# Swapping side chains on a nanobody against a bacterial DUF2958 protein

The target is a bacterial DUF2958 domain-containing protein, or possibly one domain of it: MELIPTNIEQRLPPLYATEHVKLGDKIVHVKLFTPWTNWTWFVIEYNPETRICWGLVEGHETEWGYFSLDEIEAVEGRGGLRIERDIHFSVSSVRRLVEQGEIRGLV

The starting binder is a 117-residue nanobody: QVQLVESGGGLVQSGDSLRLSCTASGRISSFNVMGWYRQAPGKRRELVADIFSRGRTNYADSVKGRFTISRDNTKDTVYLQMNSLKPEDTAVYYCNAKDYSEGENYWGKGTQVTVSS

Here is the predicted structure of the unmutated complex.
Amino acid sequence: MELIPTNIEQRLPPLYATEHVKLGDKIVHVKLFTPWTNWTWFVIEYNPETRICWGLVEGHETEWGYFSLDEIEAVEGRGGLRIERDIHFSVSSVRRLVEQGEIRGLV
Amino acid sequence: QVQLVESGGGLVQSGDSLRLSCTASGRISSFNVMGWYRQAPGKRRELVADIFSRGRTNYADSVKGRFTISRDNTKDTVYLQMNSLKPEDTAVYYCNAKDYSEGENYWGKGTQVTVSS
């Protein structure tokens, strides 16, 4: 599956574009996840030239950070499973996702 | 199974340089990201720099232009060259490696860097 389709790519802010936005008010546009672990990537900013994202990485811990779409696309899990885009995910603020329990361990 | 071993920390003067190294040992996995975090007393652990397996790097604003991260995939080693050190760089520096396929996030035990004025 295409992890960041063109219509979503066009709406994603470029890297650093939300640096003046309060952390809780930042908008998550895409949720990526491993079907075989509890790891989740919440995409807030994206550079289509480098394919570098910025947002939240949730695994054993939740961290603000950069992650590479090229690296994510290359991952294979047990049984040939791939990292997927959550097609049921609605664009939401970080604050709302924390309140809904979608993001855990963020302080 | 995987262990990260840091070296290169120490006590230095303001303006000095240090080079940290971190080597992965045990069963070697393909790491998507390797990097350095630091934690000063009473503060949260923060990203200093990381490097993706394809070589792209990211830096905290506070260290840009002074620190350089590099990676030797043949030795599973990541380095942090720290130039123009300042007292505010004083912290325990932790090596980190992430393996997305296995869902693992490995941390070293840390190495102390102390910069006196």

Residues are numbered sequentially along each chain, with no antibody scheme. Every structure here is computed, and every binding outcome is judged from those models rather than measured.

At the start, the binder's CDR2 loop lies across target strand residues Ile52, Tyr66, Phe67 and Ser68, while CDR1 and CDR2 both hydrogen-bond to the target's helical Glu71. CDR3 meets a largely aromatic and aliphatic patch of the target around Trp39, Trp41, Ile72 and Val75. Each variant adds swaps to the current lead, which begins as this starting design.

## S53N + N58Y + G103R

Swap in S53N + N58Y + G103R and the nanobody ends up a much weaker predicted binder. In the lead, Ser53 hydrogen-bonds to target Glu71, Asn58 rests against target Tyr66, and the Gly103 backbone bonds to target Trp39 and His60. All three replacements are larger, so crowding is plausible, but the variant has no reliable pose and no single swap can be blamed.

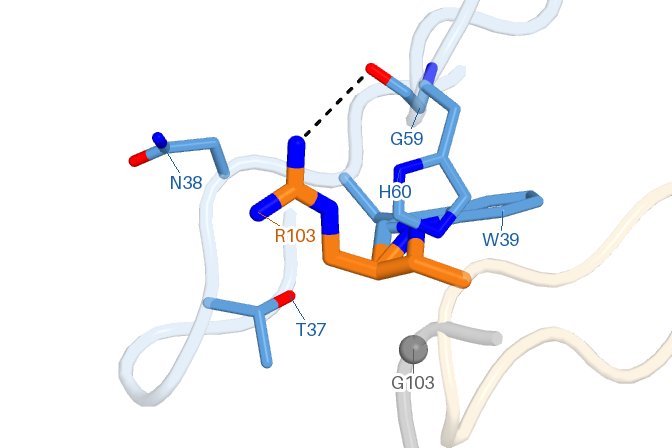
G103R near target Trp39, Gly59 and His60, with the old side chain gray, the new one orange and target residues blue. Here and below, any dashes link polar atoms that lie close in one sampled model; some don't hold up in repeat predictions, and the text doesn't count them.

## K98S + S101A + G103K

What K98S + S101A + G103K produces is far weaker predicted binding, with no dependable pose. In CDR3, serine cannot reproduce Lys98's salt bridge to target Glu63, and alanine lacks the hydroxyl that Ser101 offers the backbone of target Glu76. Gly103 also gains a long side chain. Any of these could contribute.

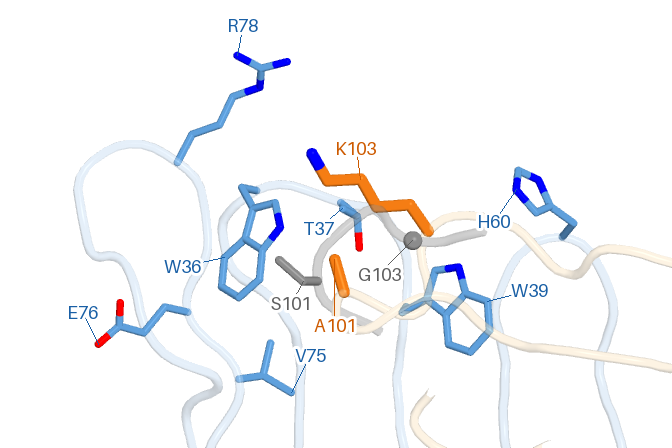
S101A and G103K laid onto the earlier pose, near target Trp36, Trp39, His60 and Glu76.

## Y100R

What Y100R does to predicted binding is reduce it sharply. The binder's Tyr100 nestles among target Trp39, Trp41, Ile72 and Val75, whereas the arginine variant finds no convincing placement. This hydrophobic pocket probably suits a broad ring much better than a flexible chain whose charge is costly to bury.

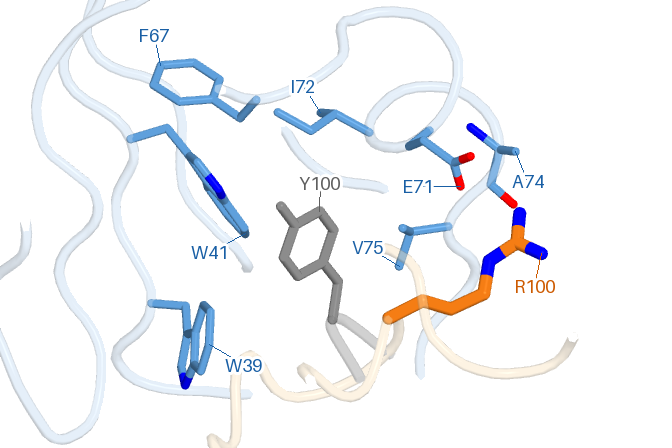
Y100R laid onto the earlier pose, among target Trp39, Trp41, Ile72 and Val75.

## S53H + K98N

With S53H + K98N, the nanobody is predicted to bind far more weakly. Histidine puts a ring where the small Ser53 bonded to target Glu71. Asparagine lacks the length and charge that let Lys98 lie along target Trp39 and pair with Glu63. The pose is too uncertain to separate these effects.

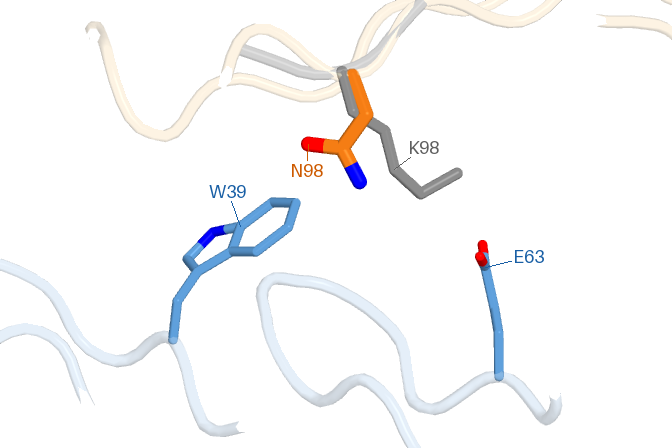
K98N laid onto the earlier pose, beside target Trp39 and Glu63.

## Y100V + E104K

Y100V + E104K produces a large drop in predicted binding and no trustworthy pose. Valine is hydrophobic but probably too short to span the pocket Tyr100 fills, so greasiness alone may not suffice there. The charge reversal at binder Glu104, which only grazed target Trp39 and His60, could also contribute.

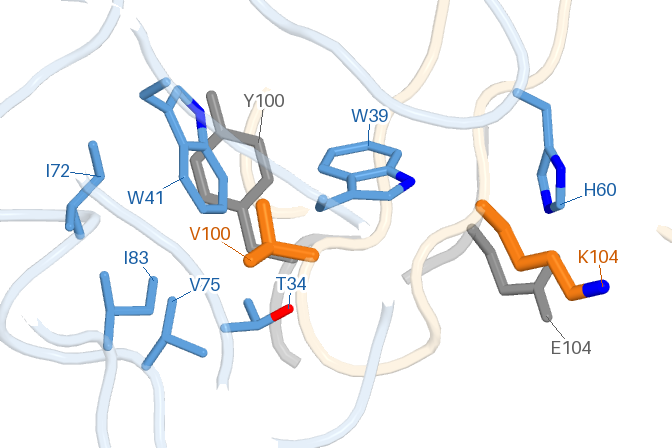
Y100V and E104K near target Trp39, Trp41, His60 and Val75.

## G103F

The effect of G103F on predicted binding is a steep reduction, and the model no longer settles on a pose. Having no side chain, the binder's Gly103 can bring its backbone close enough to bond with target Trp39 and His60. That snug approach, or a bend that glycine makes easily, is probably what phenylalanine spoils. The same reading fits the earlier arginine and lysine variants.

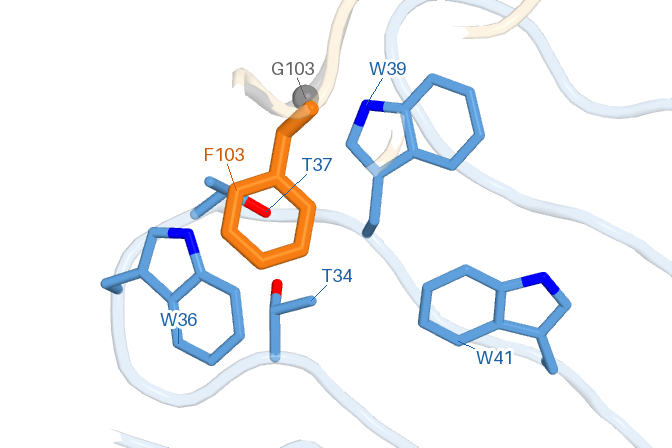
G103F laid onto the earlier pose, near target Trp36, Thr37 and Trp39.

## N32Y

Swap in N32Y and the binder ends up much weaker in the prediction. Asn32 in CDR1 donates a hydrogen bond to target Glu71. Tyrosine can donate one too, but from the far end of a bulky ring, which likely does not fit. Without a credible pose, that remains an inference.

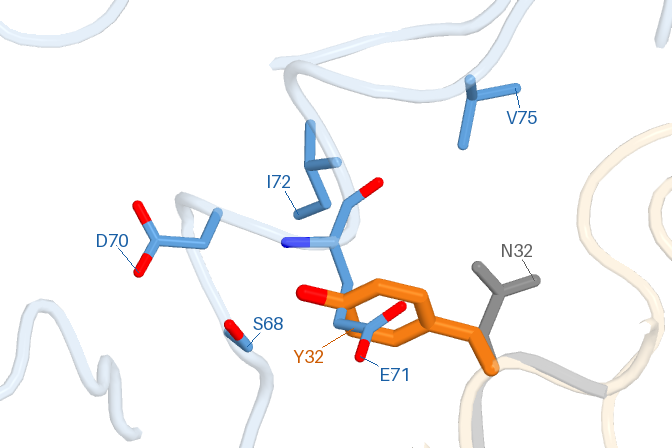
N32Y laid onto the earlier pose, near target Ser68, Glu71 and Val75.

## S101T + E104F

What S101T + E104F yields is weaker predicted binding. Thr101 keeps the backbone bond to target Trp36 but loses Ser101's bond to the backbone of target Glu76, perhaps because the added methyl turns the hydroxyl away. Phe104 only brushes target Trp39, so its ring gains little. Farther off, the binder's Phe52 loses contact with target Tyr66.

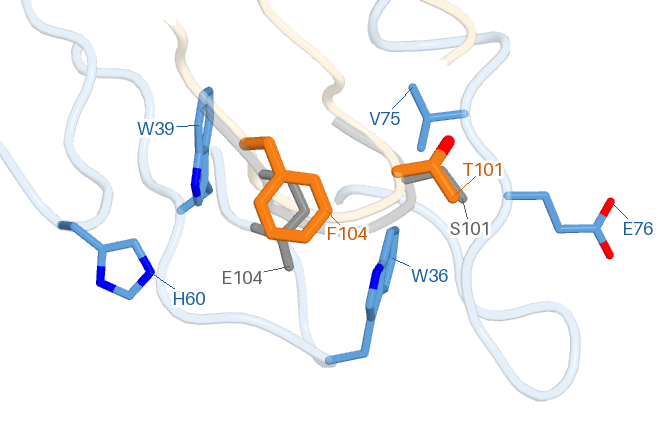
S101T and E104F near target Trp36, Trp39, His60 and Glu76.

## F52Y + R56Q + G103S

F52Y + R56Q + G103S lowers predicted binding greatly, leaving the placement unresolved. The binder's Phe52 had covered target Ile52, Tyr66, Phe67 and Ser68, and Arg56 had leaned on target Thr50 and Ile52. The CDR2 swaps look mild, so losing Gly103 is a natural suspect, though this variant cannot show that serine alone is too much.

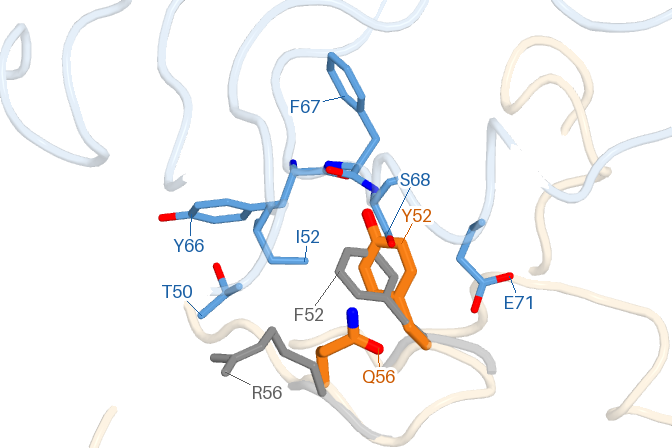
F52Y and R56Q laid onto the earlier pose, near target Thr50, Ile52, Tyr66 and Ser68.

## S101F + E104N

With S101F + E104N, the nanobody comes out a far weaker predicted binder, lacking a reliable pose. Phenylalanine removes the hydroxyl that Ser101 directed at the target's Glu76 backbone and adds considerable bulk. Glu104 had little contact to lose, which points toward position 101 without isolating it.

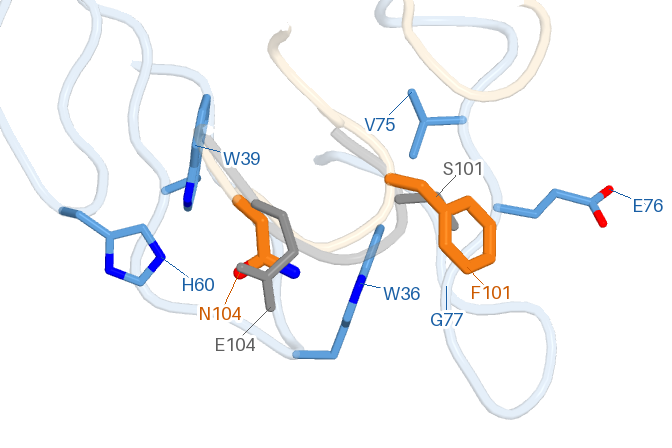
S101F and E104N laid onto the earlier pose, near target Trp36, His60 and Glu76.

## N32Y + N58I + K98H

The result of N32Y + N58I + K98H is much weaker predicted binding, with no settled pose. Histidine, short and mostly neutral, is an unlikely substitute for Lys98 in the salt bridge to target Glu63. But N32Y causes a large drop by itself, so we learn little about either companion swap.

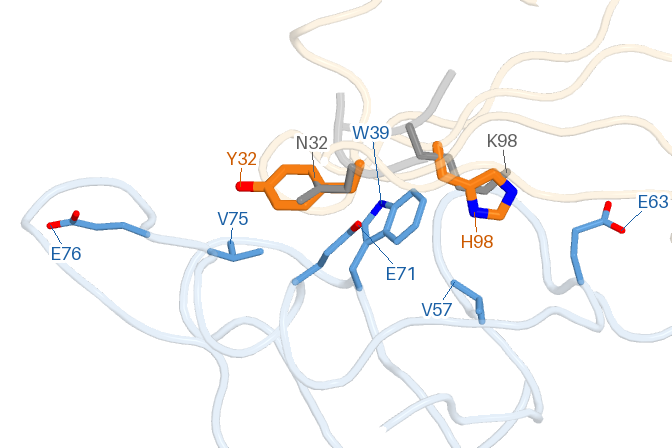
N32Y and K98H near target Trp39, Val57, Glu63 and Glu71.

## N58I

What N58I does to predicted binding is improve it greatly, and this variant becomes the current lead. Asn58 touched target Tyr66, while Ile58 reaches both Tyr66 and target Ile52. A branched hydrocarbon probably complements these exposed strand side chains better than a polar amide. In the previous variant, its companions hid that benefit.

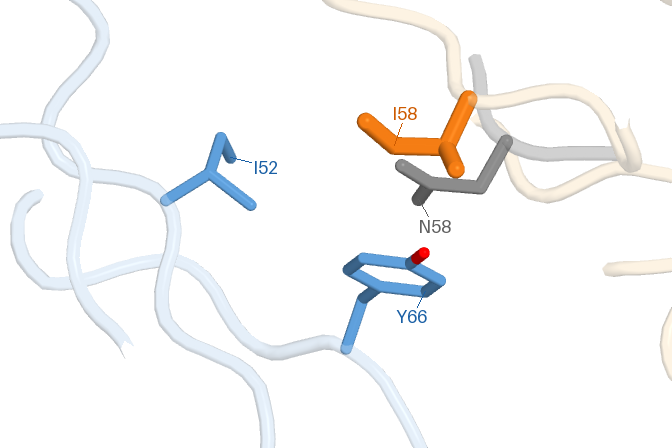
N58I beside target Ile52 and Tyr66.

## D50T + F52L + R56E

Swap in D50T + F52L + R56E and the nanobody is predicted to bind about as well as the current lead, which stays in place. The binder's Thr50 sits against target Tyr66, which Asp50 only skimmed. Binder Leu52 and Glu56 each retain just target Ile52, and binder Ser53 and Arg54 lose backbone bonds to target Glu71. Meanwhile, framework Tyr37 picks up target Glu63 and Trp64, and framework Arg44 reaches target Val107. Gains and losses appear to cancel.

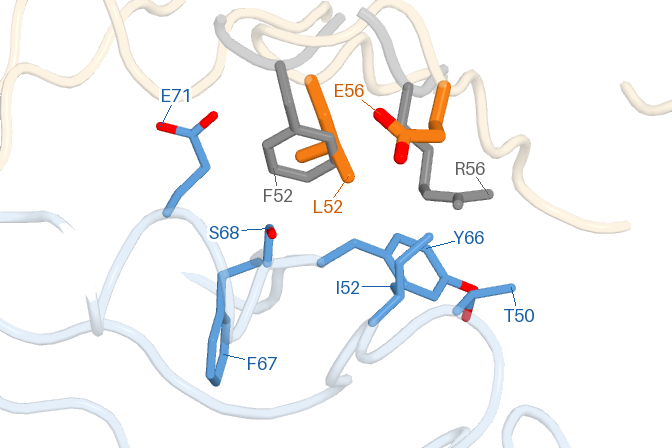
F52L and R56E near target Thr50, Ile52, Tyr66 and Glu71.

## F52L + N105E

F52L + N105E produces far weaker predicted binding than the current lead. Of the patch Phe52 covered, the binder's Leu52 keeps only target Glu71, and binder Arg54 lets go of that glutamate. Glu105 stays against target Trp39 and trades Asn105's bond to target Glu63 for bonds to the backbone of target His60 and Glu61.

Binder Lys98 loses its salt bridge, while framework Arg45 forms bridges to target Glu61 and Glu63. With new contacts as well as lost ones, the size of the drop is hard to explain.

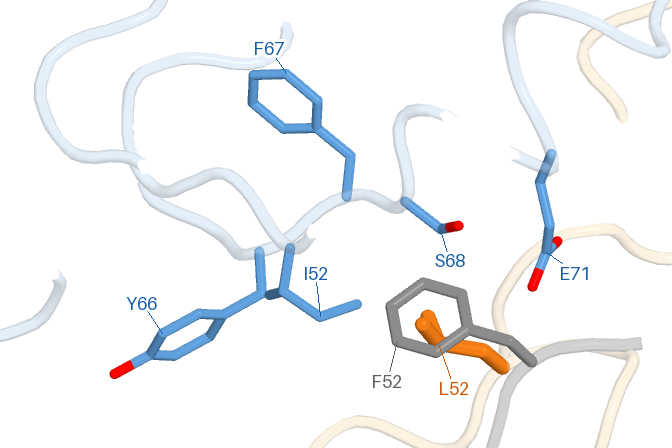
F52L near target Ile52, Tyr66, Phe67, Ser68 and Glu71.

## D50T + F52L + N105E

Relative to the current lead, D50T + F52L + N105E improves predicted binding, and all three swaps carry forward. The binder's Thr50 lies against target Tyr66, Leu52 makes only light contact, and Glu105 again bonds to the target backbone at His60 and Glu61. Framework Tyr37 and Arg45 engage the target, although binder Arg54's hold on target Glu71 and Lys98's salt bridge are lost.

Only D50T separates this variant from the previous one, so it accounts for the turnaround in this background. A neutral, methyl-bearing side chain probably suits the target's Tyr66 ring better than a carboxylate does.

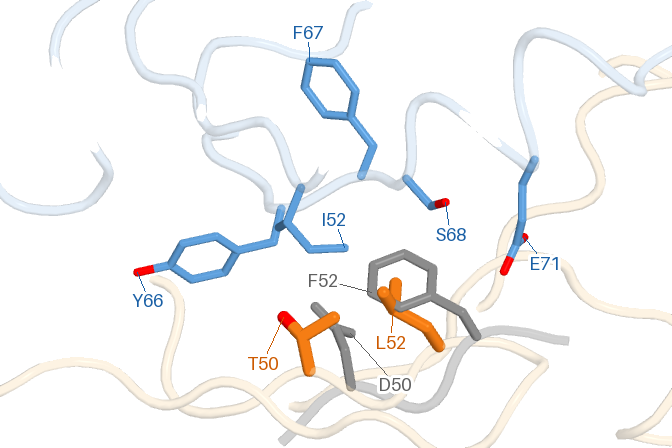
F52L and D50T near target Ile52, Tyr66 and Glu71.

## V33A + S53I

Add V33A + S53I and the nanobody ends up a stronger predicted binder, taking over as the current lead. Ala33 gives up Val33's faint touch on target Tyr66. Ile53 replaces serine's hydrogen bonds to target Glu71 with nonpolar contact, so those bonds are dispensable here.

Binder Leu52 now settles against target Ser68 and Glu71, and framework Leu47 meets target Trp64, while binder Arg56 leaves target Thr50 and Ile52. The surfaces may fit together more closely, but neither swap can take sole credit.

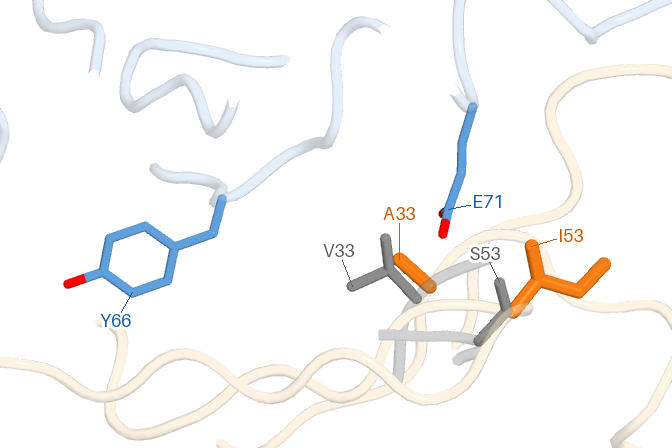
S53I and V33A near target Tyr66 and Glu71.

## T50S

What T50S produces is much weaker predicted binding, so the current lead stands. The binder adopts a different pose, with Ser50 hydrogen-bonding to target Glu71 where Thr50 had rested on target Tyr66. Serine and aspartate both lack threonine's methyl, which suggests that this small nonpolar contact helps seat the binder.

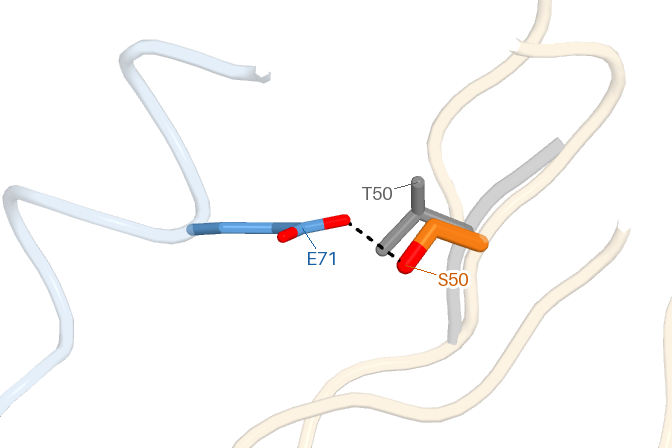
T50S near target Glu71, with the old binder laid onto the new pose.

## The final design

The best design overall carries V33A + D50T + F52L + S53I + N58I + N105E: QVQLVESGGGLVQSGDSLRLSCTASGRISSFNAMGWYRQAPGKRRELVATILIRGRTIYADSVKGRFTISRDNTKDTVYLQMNSLKPEDTAVYYCNAKDYSEGEEYWGKGTQVTVSS

It is predicted to bind far better than the start, with a confidently modelled interface.

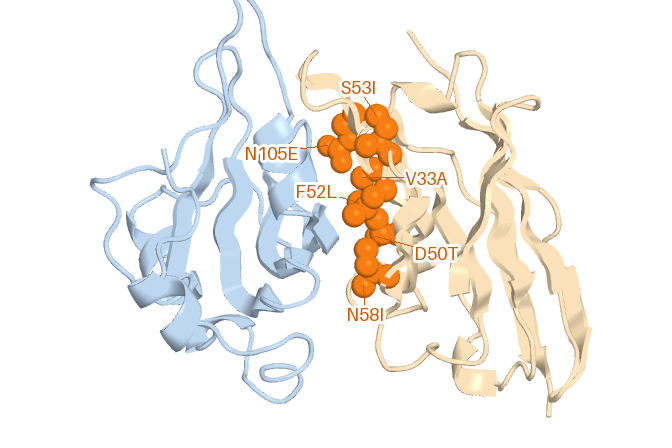
The whole final complex, with the target pale blue, the binder pale orange and side chains that differ from the start as orange spheres.

## What this target wants

The predictions favor compact, uncharged side chains around target Tyr66. The clearest cases are isoleucine at binder position 58 and threonine, rather than aspartate or serine, at 50. Leu52 and Ile53 extend the contact to target Glu71, but they, like Ala33 and Glu105, are supported only in combination.

In CDR3, the models favor an aromatic Tyr100 in the pocket of target Trp39, Trp41, Ile72 and Val75, a small hydrogen-bonding Ser101, and glycine at 103. Binder Lys98 ends up against target Trp39 and Val57 without its original salt bridge, while Glu105 bonds to the target backbone. The framework contributes too, with Tyr37, Arg45, Leu47 and Trp107 lining the target from Glu61 to Tyr66, although none of the four was varied.

The predictions argue against arginine at binder position 100, bulk at 103, tyrosine at 32, and pairing Leu52 with Glu105 while Asp50 remains.